Researcher: The target is an OsmC family protein from Myxococcota, and the binder is a 75-residue minibinder.

Target sequence: MPAPFPHQYSATISRTFSSRARVEAPPRAPLHGGPSSEFDGDAASWSPEHLMLSSLGTCMLTTFEAFAARDEIEIASWNATVNGTVERTPEGLMFTSIVLCIEMAISGKVQNVERTLEDAKEYCLILNSLRVPVVIETQISTPAGLLELASMADGSGDLDRDQPLAS

Starting binder sequence: PSPAEQQRSLREFLELADEFLAWMEENGYPTRKMRRVRRFVARNPSLARRALNEMKALVLAAKNPEEIREVIDRL

Computed backbone of the complex, before any changes:
């Protein structure tokens, strides 16, 4: 049972030697942040850009999981890449586009997945908190997709295409 | 996906497919079509990532007796 709203969260950011931004939110392990390499930072640091994109990706996954449980969908794998573009605009530097690419493999009542995804998009609080346009692209793999590959391998509808492959 | 990514996906697919084939044999399922899928994907590496993901979904489905029976019967 989720706790009643409002929920409150906090994080502490402190300056470190070498201009890093140490991010703390106990009991979680600290993060070492800093400017991105595009802004003359250390390429290994968690930049504000990477942290923001990561929060969106994480939120979409956890929200999808909650609705997947309701919809009797099991998740075999989830790989998401979040790509953002930062531009100079008349209002300043900002993200002008974000593309969230989700690749998932699922089983169970997979016919429910589009409803599951629609609800995840509606209830993803990070997505709802962003002004920047976010395009969400999904690739959904199911056990039925393997049946399609089997049909392609059998040459369904074209027996001549089912010739043994020559070495 | 890059050729390197295709080859990684292909290796993972082949390993998972071989594990599933062994499981099918232990449980008395015919394996002819799955072996053809394996060969087909090996000859078409651009399909490897898709095939790997679909294989992961199938392996997960195998943990549910009603779900796996339905899928295997259709293979």
């Amino acid at each position: 049972m989720p706790a009643p709203f409002p929920h409150q969260y906090s994080a502490t950011i402190s300056r470190t030697f070498s201009s890093r931004a140490r991010v703390e939110a106990p009991p979680r392990a600290p993060l070492h942040g800093g400017p991105s390499s595009e802004f003359d930072g250390d390429a290994a640091s968690w930049s504000p850009e990477h942290l923001m994109l990561s929060s969106l990706g994480t939120c979409m996954l956890t929200t999808f999981e909650a609705f997947a449980a309701r919809d009797e969908i099991e998740i075999a794998s989830w790989n998401a890449t979040v790509n953002g573009t930062v531009e100079r605009t008349p209002e300043g530097l900002m993200f002008t586009s974000i593309v969230l690419c989700i690749e998932m493999a699922i089983s169970g009542k997979v016919q429910n997945v589009e409803r599951t995804l629609e609800d995840a998009k509606e209830y993803c609080l990070i997505l709802n908190s962003l002004r920047v346009p976010v395009v969400i692209e999904t690739q959904i793999s199911t056990p039925a997709g393997l049946l399609e590959l089997a049909s392609m391998a059998d040459g369904s509808g074209d027996l001549d295409r089912d010739q043994p492959l020559a070495s | 996906p890059s050729p390197a990514e295709q080859q990684r996906s292909l290796r993972e697919f082949l390993e998972l497919a071989d594990e599933f084939l062994a499981w099918m044999e232990e449980n008395g399922y015919p394996t002819r079509k799955m072996r053809r899928v394996r060969r087909f994907v090996a000859r078409n590496p651009s399909l490897a990532r898709r095939a790997l993901n679909e294989m992961k979904a199938l392996v997960l489905a195998a943990k549910n007796p009603e779900e796996i029976r339905e899928v295997i019967d259709r293979l």

Every structure and every ranking here is a computer prediction; no assay has tested any of these designs.

Researcher: The first design changes two binder residues: Arg36 to Tyr on helix 2 and Ala61 to Glu on helix 3. How does it compare with the start?

Modeller: It ranks far worse, so the start remains the best design so far. There, Arg36 lies against the target's Ala153 and forms a salt bridge with Asp154, while Ala61 sits lightly beside Ser107 and Pro143. With both mutations, the prediction no longer settles on a dependable placement. Tyr cannot replace the lost positive charge, and Glu is bulkier and charged where Ala was small, but the two effects can't be separated.

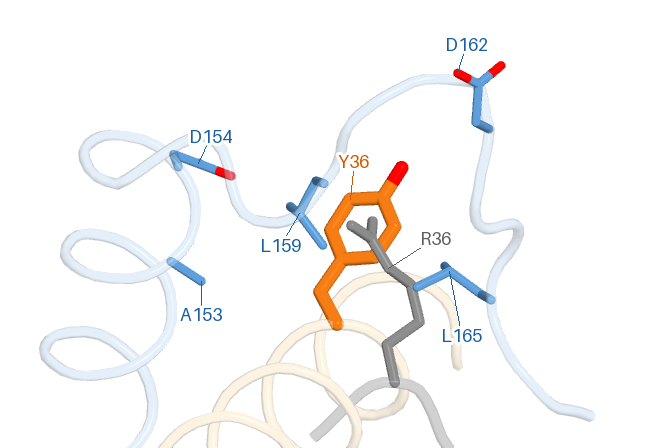
Arg36 to Tyr, with the old side chain in gray, the new one in orange and the target's Ala153, Asp154, Leu159, Asp162 and Leu165 in blue. The close-ups each come from a single predicted structure, whose polar contacts are dashed; the text goes by what most predictions agree on, which may be fewer bonds.

Researcher: Next, from the start again, two helix 3 mutations: Glu54 to Asp, which shortens an acid, and Leu60 to Ala, which trims a large apolar side chain.

Modeller: This one ranks better and becomes the best design so far. Glu54 rests on the target's Ser141, Gly145 and Leu146; Asp54 hydrogen-bonds to Ser141 and keeps the other two contacts. Leu60 covers Glu74 and Ala76, whereas Ala60 only grazes them. Binder Lys63 also gains a salt bridge with Glu74. That new charge pairing may help, though the design doesn't show which mutation matters more.

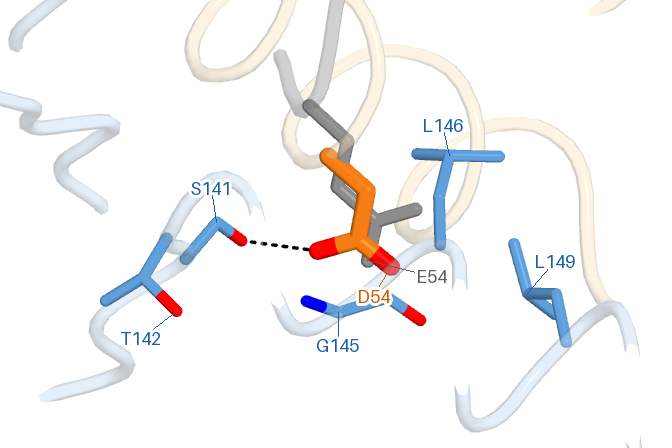
Glu54 to Asp, beside the target's Ser141, Thr142, Gly145, Leu146 and Leu149.

Researcher: Keeping Asp54 and Ala60, what does Ala57 to Asn do in the middle of helix 3?

Modeller: The design ranks far worse, and the mutation is dropped. Ala57 nestles against the target's Ala105, Thr142 and Pro143. With Asn there, no reliable pose is predicted, so there are no new contacts to read. A likely reason is that Asn is larger than Ala and brings polarity to a close-fitting spot.

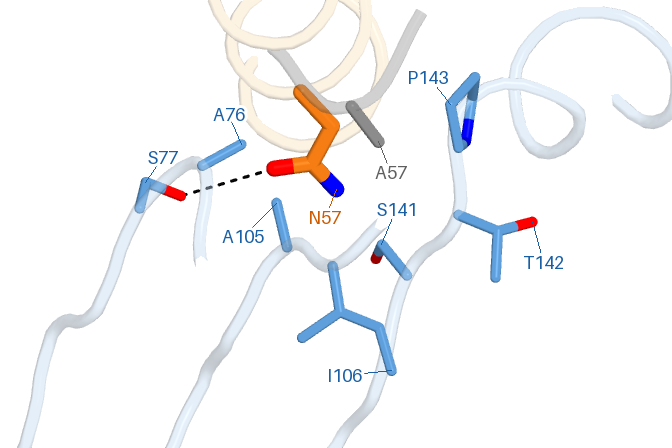
Ala57 to Asn, with the target's Ala76, Ser77, Ala105, Ile106, Ser141, Thr142 and Pro143.

Researcher: Now helix 4: Val71 to Glu, an apolar side chain exchanged for a charged one.

Modeller: It ranks worse, so Val71 stays. Both Val and Glu lie against the target's Pro143, so the direct contact survives. Elsewhere, Met34 loses Leu146, and Glu67 loses its packing on Ser107 and Gly108. Glu's charge probably suits an apolar neighbor like Pro143 less well than Val does.

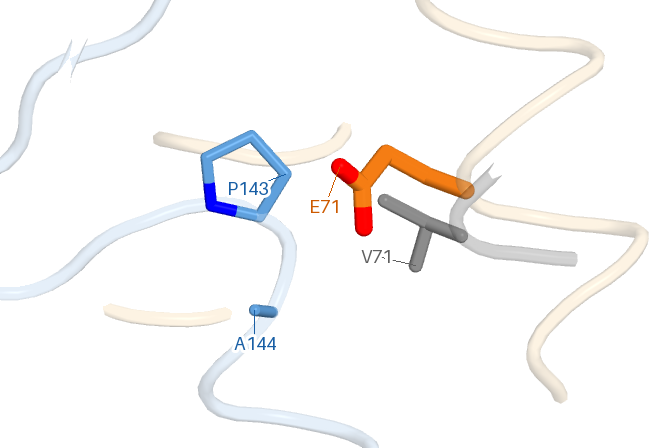
Val71 to Glu, with the target's Pro143 and Ala144.

Researcher: What about Met34 to Val on helix 2, together with Ala57 to Ile on helix 3?

Modeller: That pair ranks far worse, and neither mutation is kept. In the best design so far, Met34 covers the target's Leu146 and Ala57 fits against Ala105, Thr142 and Pro143. The changed binder has no trustworthy predicted placement. Ile's extra bulk at 57 is a plausible cause, but Met34 changes too, so the blame can't be assigned from this design alone.

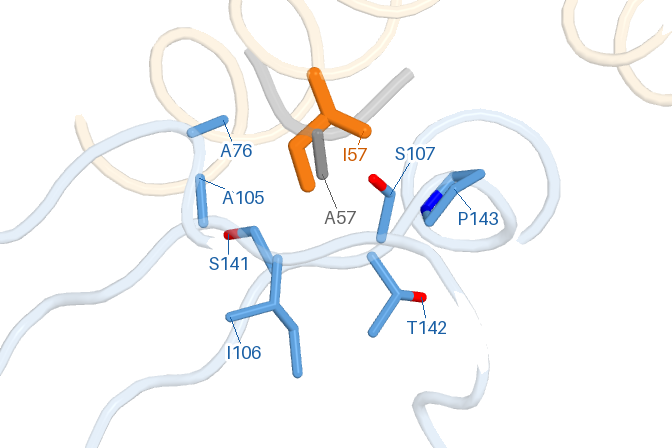
Ala57 to Ile, with the target's Ala76, Ala105, Ile106, Ser107, Ser141, Thr142 and Pro143.

Researcher: Two more on helix 3, both removing positive charge: Arg50 to Asn and Lys56 to Asp.

Modeller: The design ranks worse, and both are discarded. Arg50 packs along the target's Glu148 and pairs with its charge; Asn50 instead skims Gln139 and Ser141. Position 56 keeps the same light contacts with Ala76, Ser77 and Ala105, while Glu67 loses its packing on Ser107 and Gly108. The contacts don't settle which mutation does the harm.

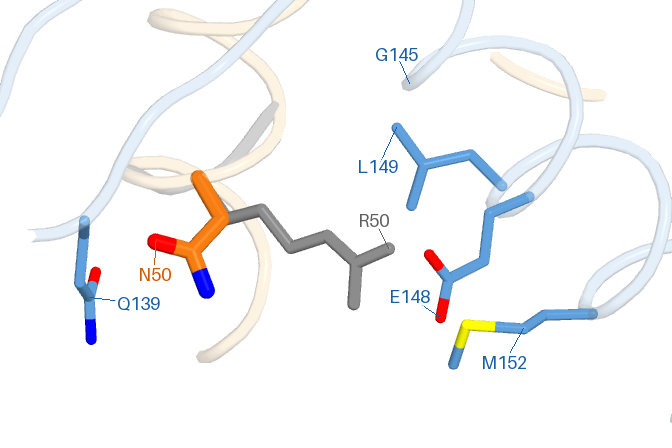
Arg50 to Asn, with the target's Gln139, Gly145, Glu148, Leu149 and Met152.

Researcher: Back to position 57, with Ala57 to Val as the only mutation. Val is apolar and only modestly larger than Ala.

Modeller: Even so, it ranks far worse, and Ala57 remains. Once more the prediction gives no dependable pose, so the contacts with Ala105, Thr142 and Pro143 can't be counted on. Since Val is apolar, polarity can't be the problem here; size is the likelier one, and that also fits the results with Asn and Ile.

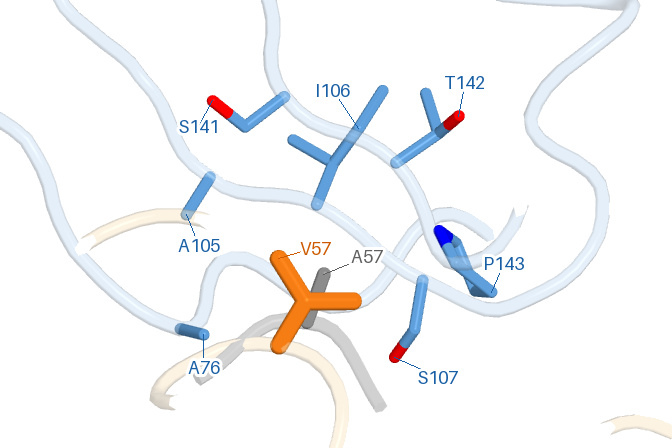
Ala57 to Val, with the target's Ala76, Ala105, Ile106, Ser107, Ser141, Thr142 and Pro143.

Researcher: Asn53 to Lys, also on helix 3, adds a positive charge near the target's strands. Does it help?

Modeller: No, it ranks worse, and Asn53 stays. Asn53 makes only light contact with the target's Ser77, Glu103, Ala105 and Ser141. Lys53 gains a salt bridge with Glu103 and a hydrogen bond to Gln139, which looks like an improvement on paper. The contacts don't explain the lower rank; a new charge pair simply isn't a guarantee of a better prediction.

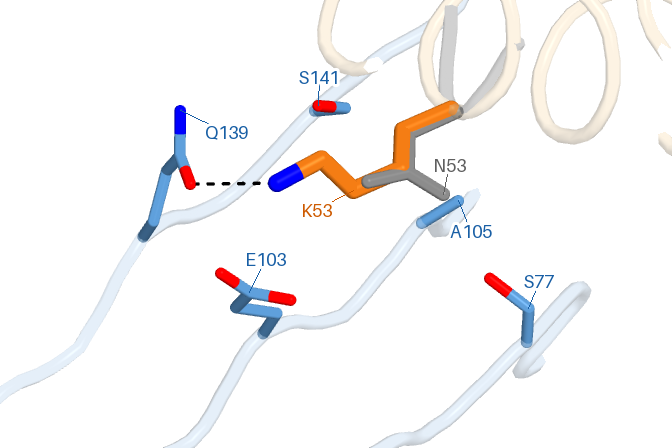
Asn53 to Lys, with the target's Ser77, Glu103, Ala105, Gln139 and Ser141.

Researcher: Then a conservative one: Arg50 to Lys, which keeps the positive charge.

Modeller: It ranks about the same, so the best design so far is unchanged and keeps Arg50. Lys50 holds the salt bridge with the target's Glu148 but loses Arg's broader packing against that residue. The retained charge probably accounts for the small effect.

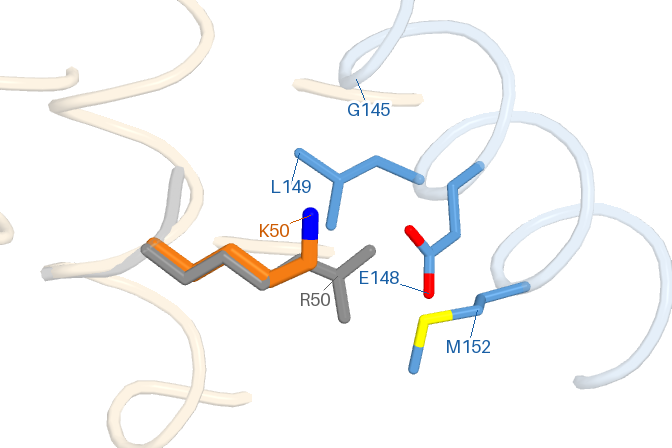
Arg50 to Lys, with the target's Gly145, Glu148, Leu149 and Met152.

Researcher: Leu58 to Ala cuts back a large apolar side chain on helix 3. What happens?

Modeller: The design ranks far better and becomes the best design so far. Leu58 packs on the target's Pro143 and Leu146; Ala58 keeps only Leu146. Yet other binder residues gain contacts: Phe20 on Leu146, Ala51 on Leu149 and Val71 on Leu147. Some are lost too, including those of Met34 and Asp54 with Leu146. The smaller side chain may let the binder settle differently, with neighbors making up for the lost bulk.

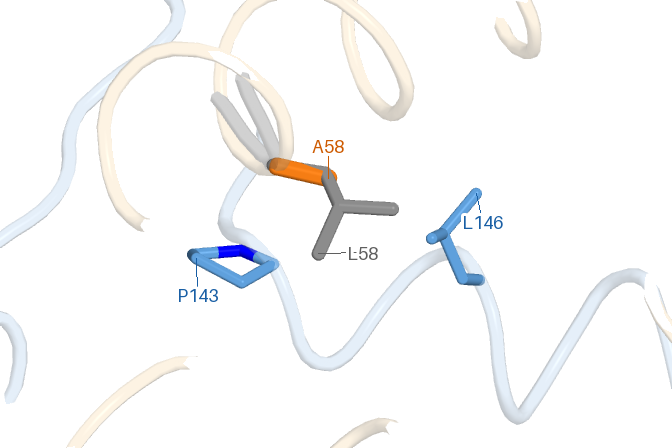
Leu58 to Ala, with the target's Pro143 and Leu146.

Researcher: With Ala58 now in place, the next design combines Arg36 to Glu on helix 2, a charge reversal, with Asp54 to Ile on helix 3, an acid swapped for an apolar residue.

Modeller: It ranks better, and both mutations carry forward. Arg36 pairs with the target's Asp154 and touches Ala153 and Asp158; Glu36 instead places like charge near Asp154, which is unfavorable in itself. Binder Lys33 now pairs with Asp154, however. Ile54 gives up Asp54's hydrogen bond to Ser141 but packs on Gly145, Leu146 and Leu149. That apolar match is a reasonable source of the gain, though the pair isn't separated.

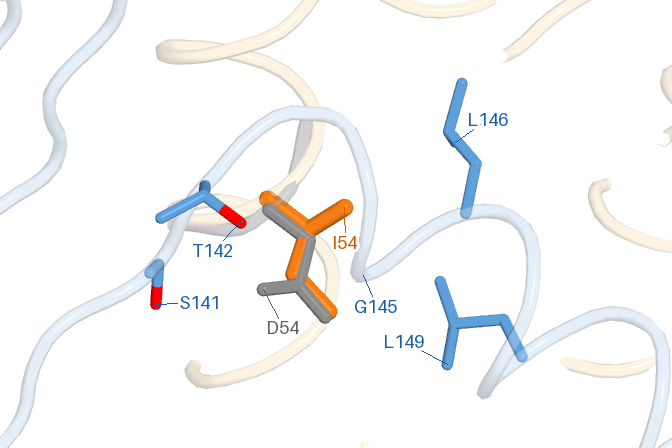
Asp54 to Ile, with the target's Ser141, Thr142, Gly145, Leu146 and Leu149.

Researcher: Now Phe20 to Asn on helix 1 and Glu67 to Tyr on helix 4, made together.

Modeller: They rank worse, so Phe20 and Glu67 are retained. Phe20 packs on the target's Leu146, while Asn20 has no lasting contact. Glu67's side chain hydrogen-bonds to the backbone of Gly108 and touches Ser107; Tyr67 moves to Pro143 instead. Arg43 gains a salt bridge with Asp158, but that doesn't rescue the rank. Losing an aromatic partner for Leu146 likely hurts, although position 67 may contribute as much.

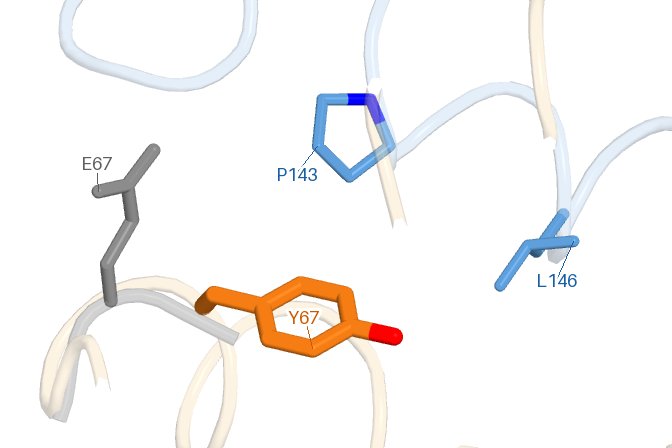
Glu67 to Tyr, with the old binder laid onto the new pose and the target's Pro143 and Leu146 shown.

Researcher: Position 53 again, this time Asn53 to Trp, a large aromatic.

Modeller: The rank is about the same, and Asn53 is kept. Trp53 spreads over the target's Ser77, Trp78, Asn79, Glu103, Met104 and Ala105, far more than Asn53 touches, and Lys56 gains a hydrogen bond to Ser77. This edge evidently has room for a big side chain, but the added contact brings no clear predicted benefit.

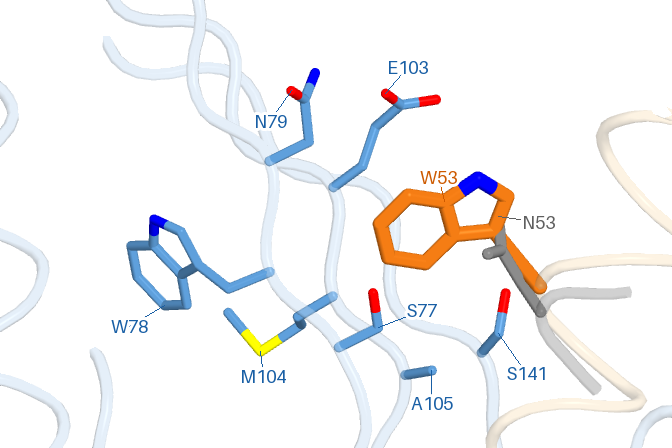
Asn53 to Trp, with the target's Ser77, Trp78, Asn79, Glu103, Met104, Ala105 and Ser141.

Researcher: Ala51 to Met, on helix 3, adds length and apolar surface. How does that do?

Modeller: It ranks far worse, and Ala51 stays. Both residues pack on the target's Leu149, so the local contact isn't lost. Around it, Met34 loses Leu146, Leu47 loses Met152, and Arg50 loses its salt bridge with Glu148. Met's greater size probably disturbs a close fit.

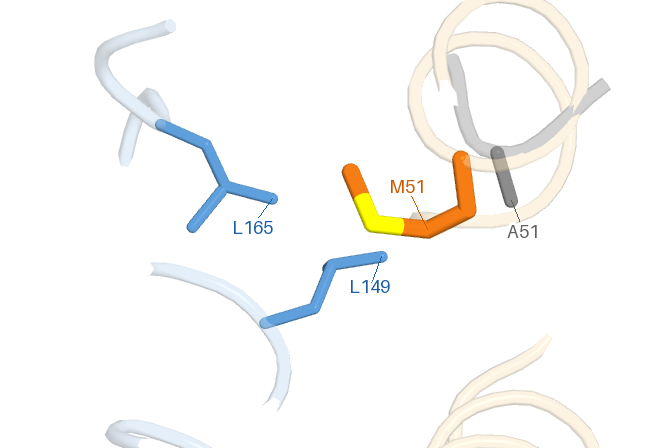
Ala51 to Met, with the target's Leu149 and Leu165.

Researcher: Two subtle apolar swaps next: Val37 to Leu on helix 2 and Ile54 to Leu on helix 3.

Modeller: Together they rank worse, and both are dropped. Val37 touches the target's Leu149 and Ala150; Leu37 keeps only Leu149. Leu54 trades Ile54's contact with Leu146 for one with Ser141. Phe20 and Met34 also let go of Leu146. Side-chain shape seems to matter here as well as apolar character, but the design can't say at which position.

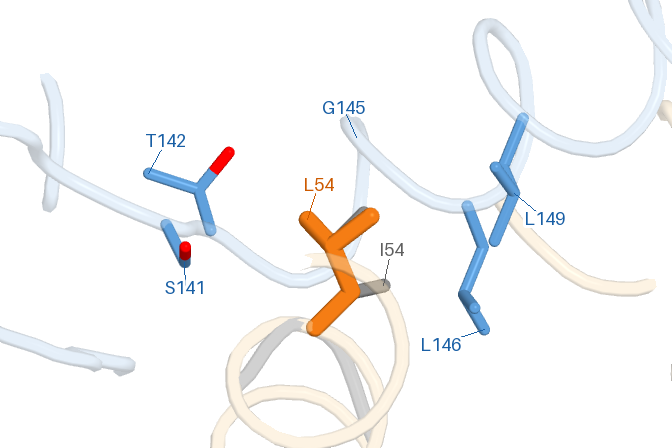
Ile54 to Leu, with the target's Ser141, Thr142, Gly145, Leu146 and Leu149.

Researcher: And Pro1 to Ser, in the loop at the very start of the binder?

Modeller: It ranks about the same, and Pro1 is kept. Neither residue has a steady contact with the target, which probably explains why the swap matters so little.

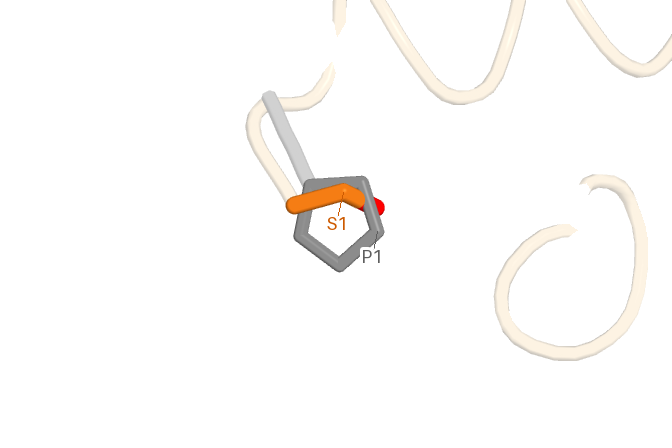
Pro1 to Ser, where no target residue is close enough to be drawn.

Researcher: Phe40 to Leu on helix 2 and Arg50 to Leu on helix 3 come as a pair. What does the prediction say?

Modeller: The rank is about the same, so the best design so far is unchanged. Leu40 keeps the target's Met152 and Ala153 but loses Ser156. Leu50 gives up the salt bridge with Glu148 and only brushes Gln139 and Ser141. Since the pair holds its rank, that bridge doesn't look indispensable, though one change could be offsetting the other.

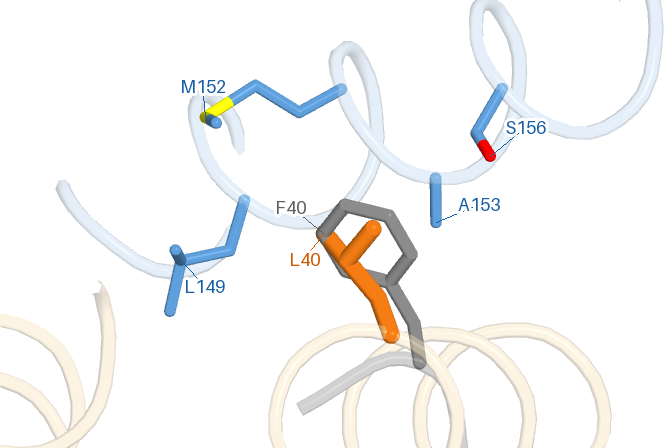
Phe40 to Leu, with the target's Leu149, Met152, Ala153 and Ser156.

Researcher: Which design is the overall best, then?

Modeller: The one that combines Arg36 to Glu, Glu54 to Ile, Leu58 to Ala and Leu60 to Ala. It ranks far better than the start, with a confidently predicted interface.

Final binder sequence: PSPAEQQRSLREFLELADEFLAWMEENGYPTRKMREVRRFVARNPSLARRALNIMKAAVAAAKNPEEIREVIDRL

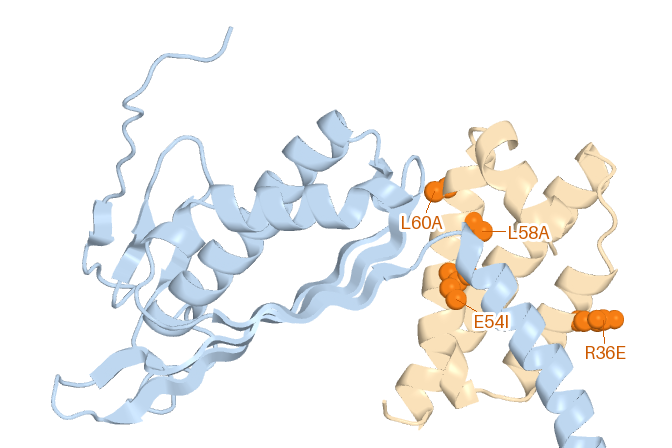
The whole final complex, with the target in pale blue, the binder in pale orange and the side chains that differ from the start as orange spheres.

Researcher: What does this target want from a binder?

Modeller: The predictions favor an apolar surface against the target's helical stretch from Pro143 to Ala153, with close-fitting small residues in the middle. Ala57 is the firmest lesson: Asn and Val each fail alone, and Ile fails alongside another mutation. Ala51 also needs to stay small, judging by Met, and Ala58 is strongly preferred to Leu.

Around them, Phe20, Met34, Val37, Ile54 and Val71 supply apolar contacts. Val71 is clearly preferred to Glu; the evidence for the others comes from paired mutations, so it is weaker. At the edges, Lys33 pairs with Asp154, Lys63 with Glu74 and Arg49 with Glu103, while Glu67 reaches the backbone of Gly108. Position 50 accepts Lys, and perhaps Leu. Position 53 tolerates Trp but not Lys.

What to avoid is bulk at 51, 57 or 58, and charge at 71. Counting contacts is also a poor guide: Trp53 adds many without a better rank, while Ala58 gives one up and ranks far better.